Minibinder variants against a Rhodobacterales response regulatory domain

The target is a response regulatory domain-containing protein from Rhodobacterales.

Target sequence: MPVLIVESNPELGELWKRHLERLGMTVFRVETDTAAIHTLRERQVRIIVLNVVLKDGGAFAVADYANYRYPKMKVIFVSSSSFFTDGSIFTLAGNACAYLPSSTPPDDLAAMVEYHAARD

Starting binder: SSSERAVEALIEELVASEDREVRELGELLKFHFPQVKRVAREAGGPTPEYLRFLRQFERDLRRILRGEGSIEEVYIKFIKFYIKLAKKALALSR

The two are predicted to dock like this:
């Protein structure tokens, strides 16, 4: 089950990657919207773990690209800042399945990934 | 269930609020609650624990509509319960 982590903080991204890999998942990890879109074009990905705040500012571009090009792909959003928005991010990602706070423990994140990746 | 419909009605009240932060909570809940209902079915159906959570959540949302309580704490409790349901659904699916 291939997973793409899009997270600009390398220590957090690596922490999530390790937890998911312990569950037997194949995990790609990138830090920018450009690298995420490149990976989506080159690799089979079932689900994206996507931080809404990236250092290049392009989290919505990743979600929009995934929704348009791969409508069965799932997206889990994670916020390392305020998670209250006007809801616009959810209208861009019809395959979004959760918006999790940054305080979500890695094992809880992994459970959500496992649950949603196995469902249509 | 009548509890699920009551929560859905309260979510629509939140979305219609004049208070921006209350509206934003409403939009987040409107996004998640359909999935929570599906996960609850996979986690063994509408269990007493699930119905108890919905009744307490109903009370929490009514307090938010009165300008009481903490929006962030209510959302975090909701997300924690959503994750709990997902874990139960995984355990049952083996």
């Amino acid at each position: 089950m291939p997973v793409l982590i899009v997270e600009s903080n390398p220590e957090l991204g690596e922490l999530w990657k390790r937890h998911l890999e312990r569950l037997g998942m194949t995990v790609f990890r990138v830090e920018t919207d450009t690298a995420a879109i490149h990976t989506l074009r080159e690799r089979q990905v079932r689900i994206i773990v996507l931080n809404v705040v990236l250092k290049d500012g392009g989290a919505f571009a990743v979600a929009d690209y995934a929704n348009y090009r791969y409508p069965k792909m799932k997206v889990i959003f994670v916020s390392s800042s305020s998670f209250f928005t006007d809801g616009s991010i959810f209208t861009l990602a019809g395959n979004a399945c959760a918006y999790l706070p940054s305080s979500t423990p890695p094992d809880d994140l992994a459970a959500m990934v496992e649950y949603h990746a196995a469902r249509d | 269930s009548s509890s699920e419909r009551a929560v859905e009605a309260l979510i629509e009240e939140l979305v219609a609020s004049e208070d921006r932060e209350v509206r934003e909570l409403g939009e987040l809940l409107k996004f998640h609650f359909p999935q929570v209902k599906r996960v609850a079915r996979e986690a063994g159906g509408p269990t007493p624990e699930y119905l108890r959570f919905l009744r307490q959540f109903e009370r929490d949302l009514r307090r938010i509509l009165r300008g009481e309580g903490s929006i962030e704490e209510v959302y975090i409790k909701f997300i924690k319960f959503y994750i709990k349901l997902a874990k139960k659904a995984l355990a049952l699916s083996r």

All structures and binding outcomes here are computed predictions, not measurements.

The first mutant is Y82Q. In binder helix 4, Y82 rests on target M112 and hydrogen-bonds to H116 and the C97 backbone. Y82Q yields a binder predicted to grip about as firmly as the starting design, which remains the incumbent. Q82 keeps only the M112 contact, binder H32 loses its bond to the target Y99 backbone, and binder I79 gains target P101. The tyrosine's hydrogen bonds seem dispensable.

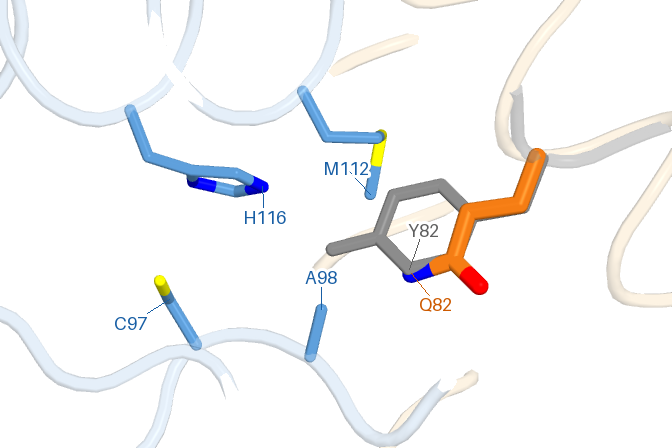
Y82Q beside target C97, M112 and H116, with the old side chain gray, the new one orange and target residues blue. Throughout, dashed lines are the polar contacts of just the one model drawn; the text counts only contacts that most of the models share.

E72V replaces a helix 4 glutamate that lies against target F83. This variant is predicted to lose much of its affinity. It cannot be placed reliably on the target, so any reason is tentative, but valine may lack the reach or polarity needed here.

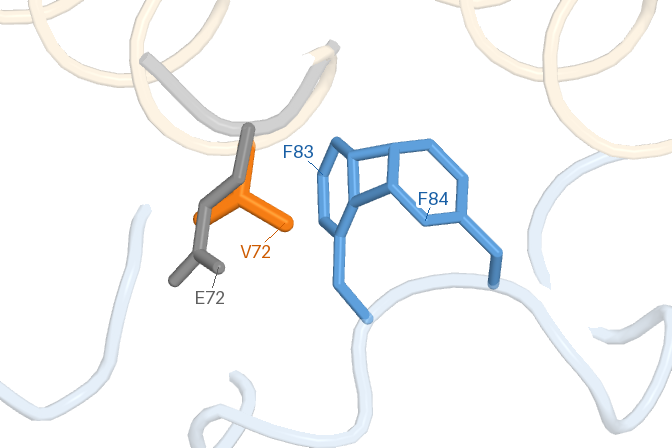
E72V beside target F83 and F84.

K87L changes a helix 4 lysine that touches target A111 and forms a salt bridge with D108. For predicted binding, it is strongly detrimental. No dependable complex emerges, plausibly because leucine leaves the aspartate without a charged partner.

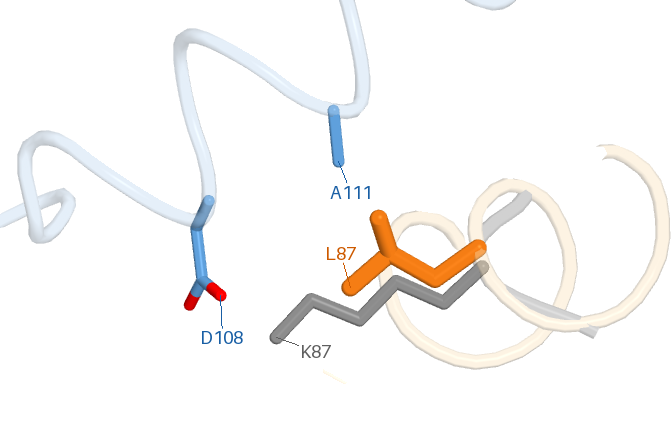
K87L laid onto the incumbent's pose, near target D108 and A111.

The next mutant combines I71L, I79W, Y82E and A86L in helix 4. I71 touches target F84, I79 grazes target Y99 to P101, Y82 engages target C97, M112 and H116, and A86 meets target Y115. The resulting binder is expected to grip far less firmly than the incumbent. Its placement is uncertain, and although added bulk or charge could be responsible, no change can be singled out.

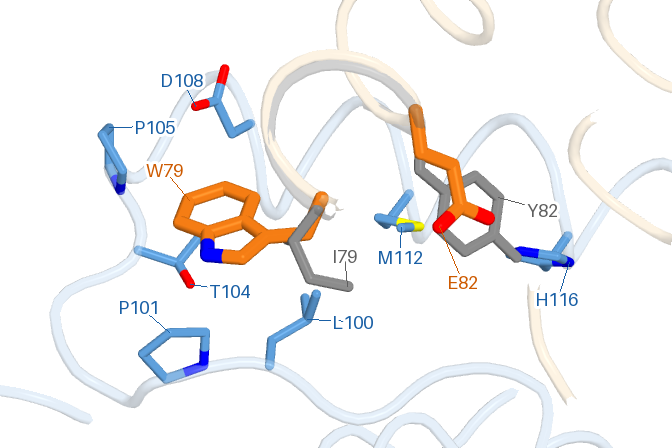
I79W and Y82E near target L100, P101, M112 and H116.

E24T shortens a helix 2 side chain that contacts target F84. The variant is predicted to gain affinity and becomes the incumbent. T24 keeps that contact, while binder E21 reaches target F84, binder F31 meets target Y99, and binder E72 hydrogen-bonds to target S82. A small, uncharged residue probably lets the helix settle better against this aromatic patch.

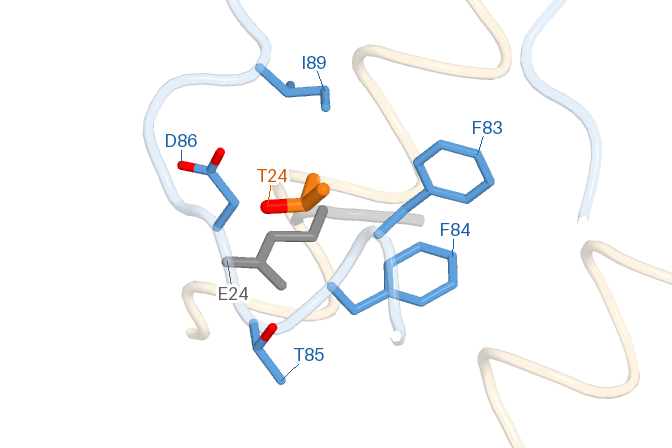
E24T beside target F83, F84 and T85.

Y82Q returns, now alongside T24, again replacing the tyrosine that contacts target C97, M112 and H116. As far as modelled binding goes, it is neutral and is not kept. Q82 only brushes M112, and the binder's E72 and A89 lose their contacts with target S82 and Y115 respectively. Binder Q35 takes over bonding to the C97 backbone, which may compensate.

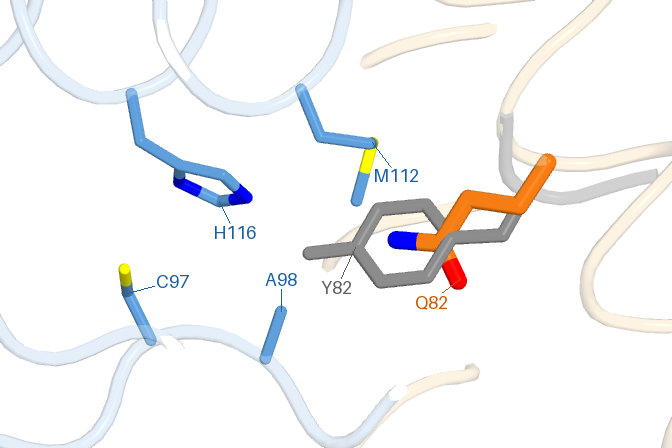
Y82Q near target C97, A98, M112 and H116.

T24W, L28M, E42I and I79Y come together. In helix 2, T24 touches target F84, L28 lies against target F83, F84 and Y99, and E42 bonds to target Y115 and R119. In helix 4, I79 skims target Y99 to P101. These changes yield a binder with a far weaker predicted grip and no well-defined docking position. Crowding or the loss of the R119 salt bridge could explain this, but the effects cannot be separated.

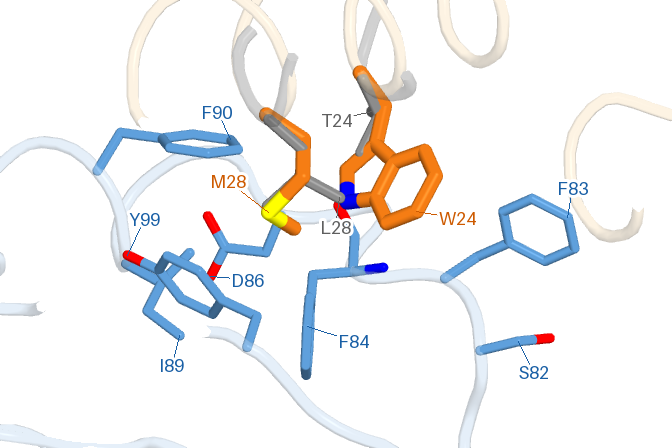
L28M and T24W near target F83, F84, F90 and Y99.

T24I puts a larger, wholly nonpolar residue in place of the threonine on target F84. This variant is expected to lose affinity, so T24 stays. I24 contacts target T85 instead, and binder E21, L25 and I71 all come away from F84. As with glutamate, a side chain longer than threonine seems to fit less well.

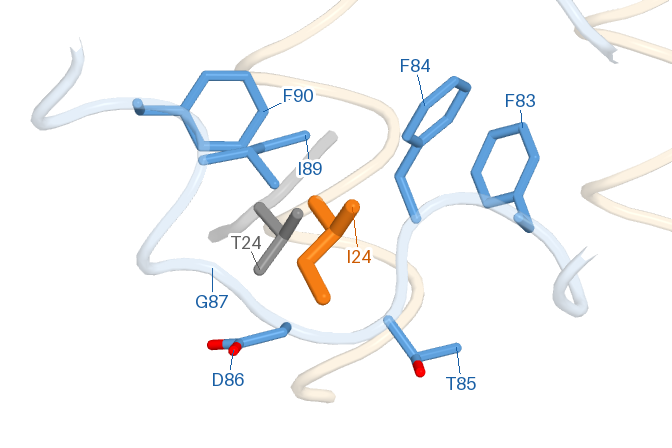
T24I beside target F84, T85 and F90.

I83M alters a helix 4 residue seated against target D108 and M112. Its predicted effect on binding is detrimental. M83 keeps both partners and adds target T104, and binder I76 gains target P101, but binder Y82 loses its bond to target C97. The longer chain may shift the helix unfavorably despite the extra contacts.

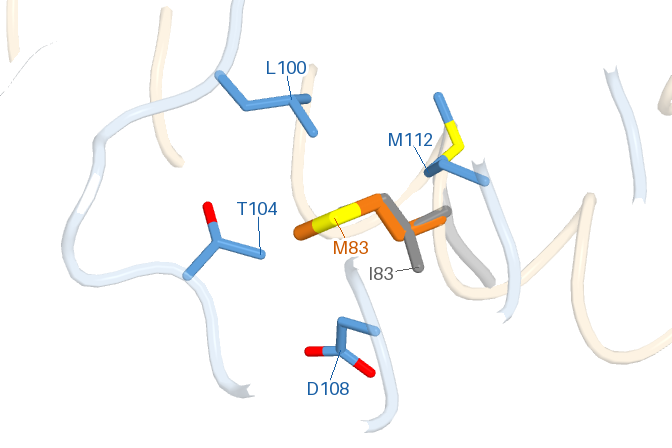
I83M near target T104, D108 and M112.

K80R changes a helix 4 lysine with no lasting target contact. It yields a binder predicted to grip more firmly, and this becomes the incumbent. R80 has no persistent partner in this model either, and the hydrogen bonds from binder E72 and Y82 to target S82 and C97 disappear. The contacts do not explain the gain.

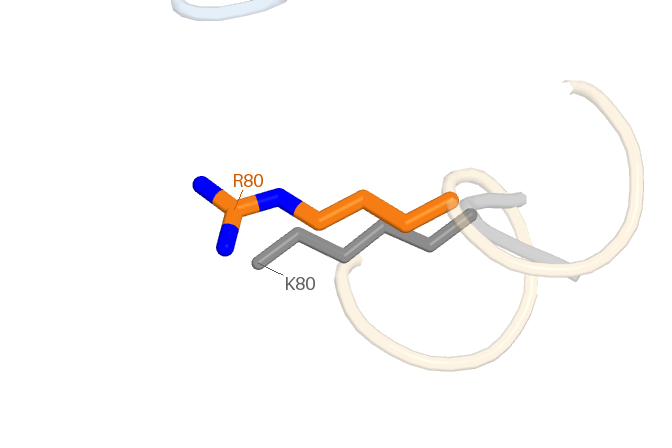
K80R, with no target residue near enough to draw.

E27M replaces a helix 2 glutamate that does not consistently reach the target. The variant is predicted to lose affinity and is set aside. M27 lies against target F90, a chemically reasonable pairing that leaves the loss unexplained.

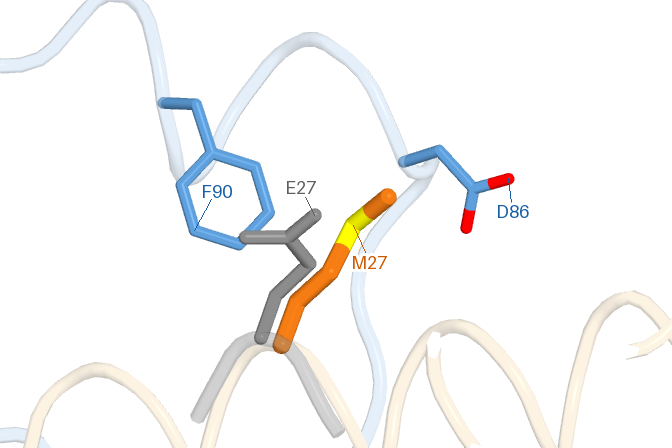
E27M near target D86 and F90.

A86L, this time alone, enlarges the helix 4 residue on target Y115. For computed binding it is neutral, and A86 stays. L86 touches target M112 as well as Y115, so there is apparently room for leucine but little reward for it.

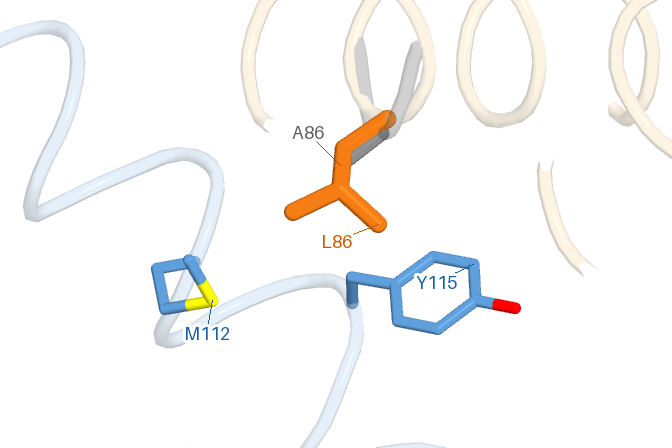
A86L beside target M112 and Y115.

I83R introduces a charge where isoleucine meets target D108 and M112. The resulting binder is expected to grip far less firmly. No trustworthy bound arrangement is found. Although arginine could pair with D108, its length and charge probably suit the space beside M112 poorly.

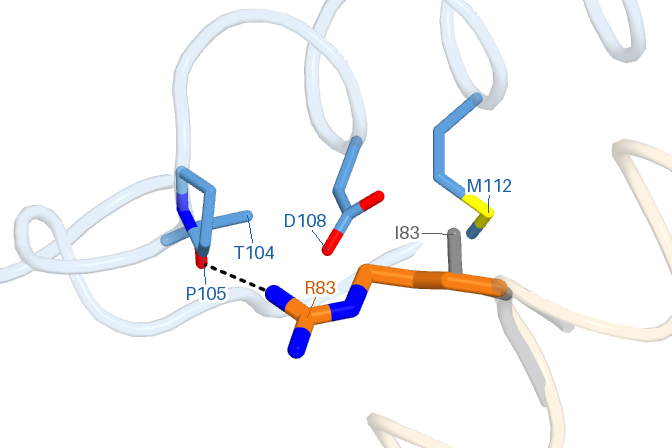
I83R near target T104, P105, D108 and M112.

Another mutant joins R20P, T24I and E42R in helix 2 with Y75W in helix 4. R20 grazes target T85 to G87, T24 now touches target F84, G87 and F90, and E42 bonds to target Y115 and R119. Y75 lies on target F83 and F84 and hydrogen-bonds to the Y99 backbone. The variant is predicted to lose a great deal of affinity. P20 has no stable partner, I24 touches F84 and T85, R42 keeps the Y115 bond but puts a positive charge beside R119, and W75 meets target F84 and P101 without the backbone bond. Repulsion, the missing bond and a helix-straining proline may all contribute, and T24I is already unfavorable alone.

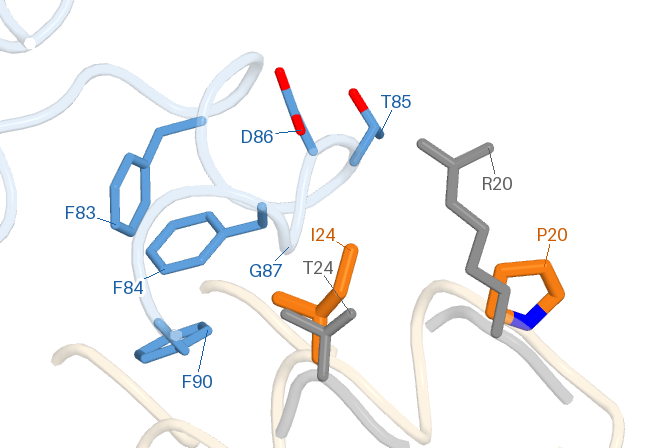
T24I and R20P near target F84, T85, G87 and F90.

I83A trims the side chain facing target D108 and M112. As far as predicted binding goes, it is beneficial, and it joins E24T and K80R in the incumbent. A83 retains both contacts, and binder Y75 gains target P101. Since methionine and arginine both fare worse than isoleucine, a small residue likely lets helix 4 sit closer.

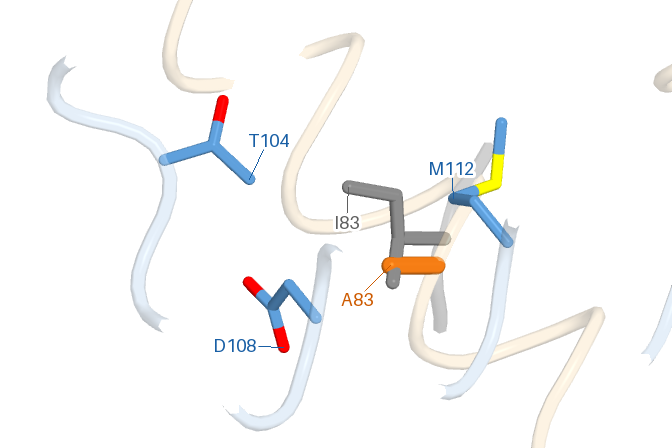
I83A beside target T104, D108 and M112.

L25F places an aromatic ring where a helix 2 leucine touches target F84. The variant is expected to roughly keep the incumbent's affinity and is not carried forward. F25 holds the same partner and binder E21 gains target T85, suggesting that either hydrophobic side chain serves.

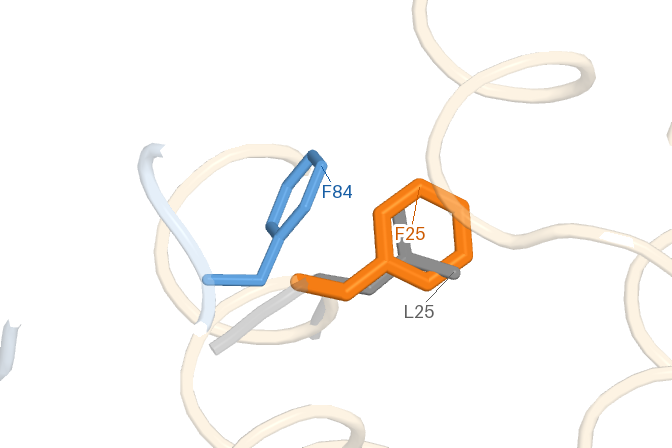
L25F beside target F84.

E21A, L25Y, E27M and R38E all fall in helix 2. E21 and L25 contact target F84, E27 by now touches target F90, and R38 has no regular partner. Together they yield a binder predicted to grip more firmly, which becomes the incumbent. A21 meets target T85, Y25 spans F84 and T85, M27 rests on F90, and E38 just reaches target R119. Binder T24 and E72 gain target T85 and S81, while binder L28, F31 and I71 lose target F83, A96 and F84 respectively. Better packing around T85 and a negative charge near R119 may help, but no single change can take the credit, and E27M alone is unfavorable in an earlier incumbent.

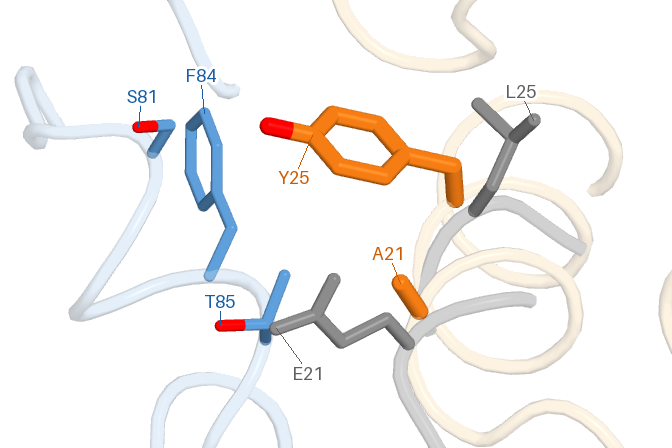
L25Y and E21A near target S81, F84 and T85.

The best design overall carries E21A, E24T, L25Y, E27M, R38E, K80R and I83A. It is predicted to bind far better than the start, with a confidently modelled interface.

Final binder: SSSERAVEALIEELVASEDRAVRTYGMLLKFHFPQVKEVAREAGGPTPEYLRFLRQFERDLRRILRGEGSIEEVYIKFIRFYAKLAKKALALSR

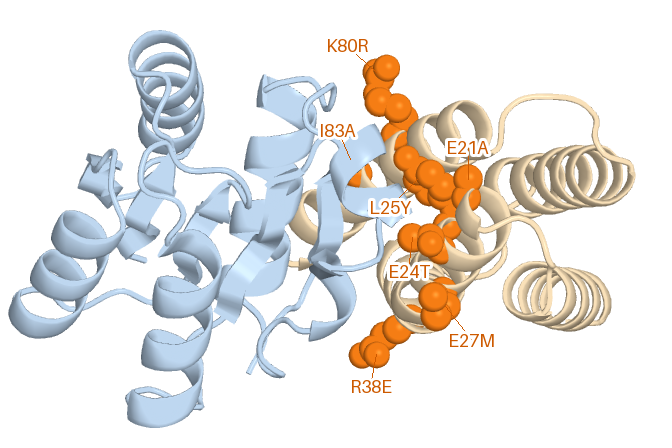
The final complex, with the target pale blue, the binder pale orange and side chains that differ from the start as orange spheres.

The predictions favor a binder whose helix 2 covers target F84, T85, F90 and Y99 with hydrophobic or aromatic side chains at 25, 28 and 31 and a compact threonine at 24. Binder H32 and Y75 hydrogen-bond to the target Y99 backbone, and binder E42 pairs with target Y115 and R119, though none of these is tested alone. On helix 4, the models prefer glutamate at 72, alanine at 83, lysine at 87 and arginine at 80, with the last two both forming salt bridges to target D108 in the final complex. Binder position 82 tolerates glutamine, and 86 tolerates leucine. The predictions argue against isoleucine at 24, valine at 72, long side chains at 83 and leucine at 87, and, less certainly, against a positive charge facing target R119.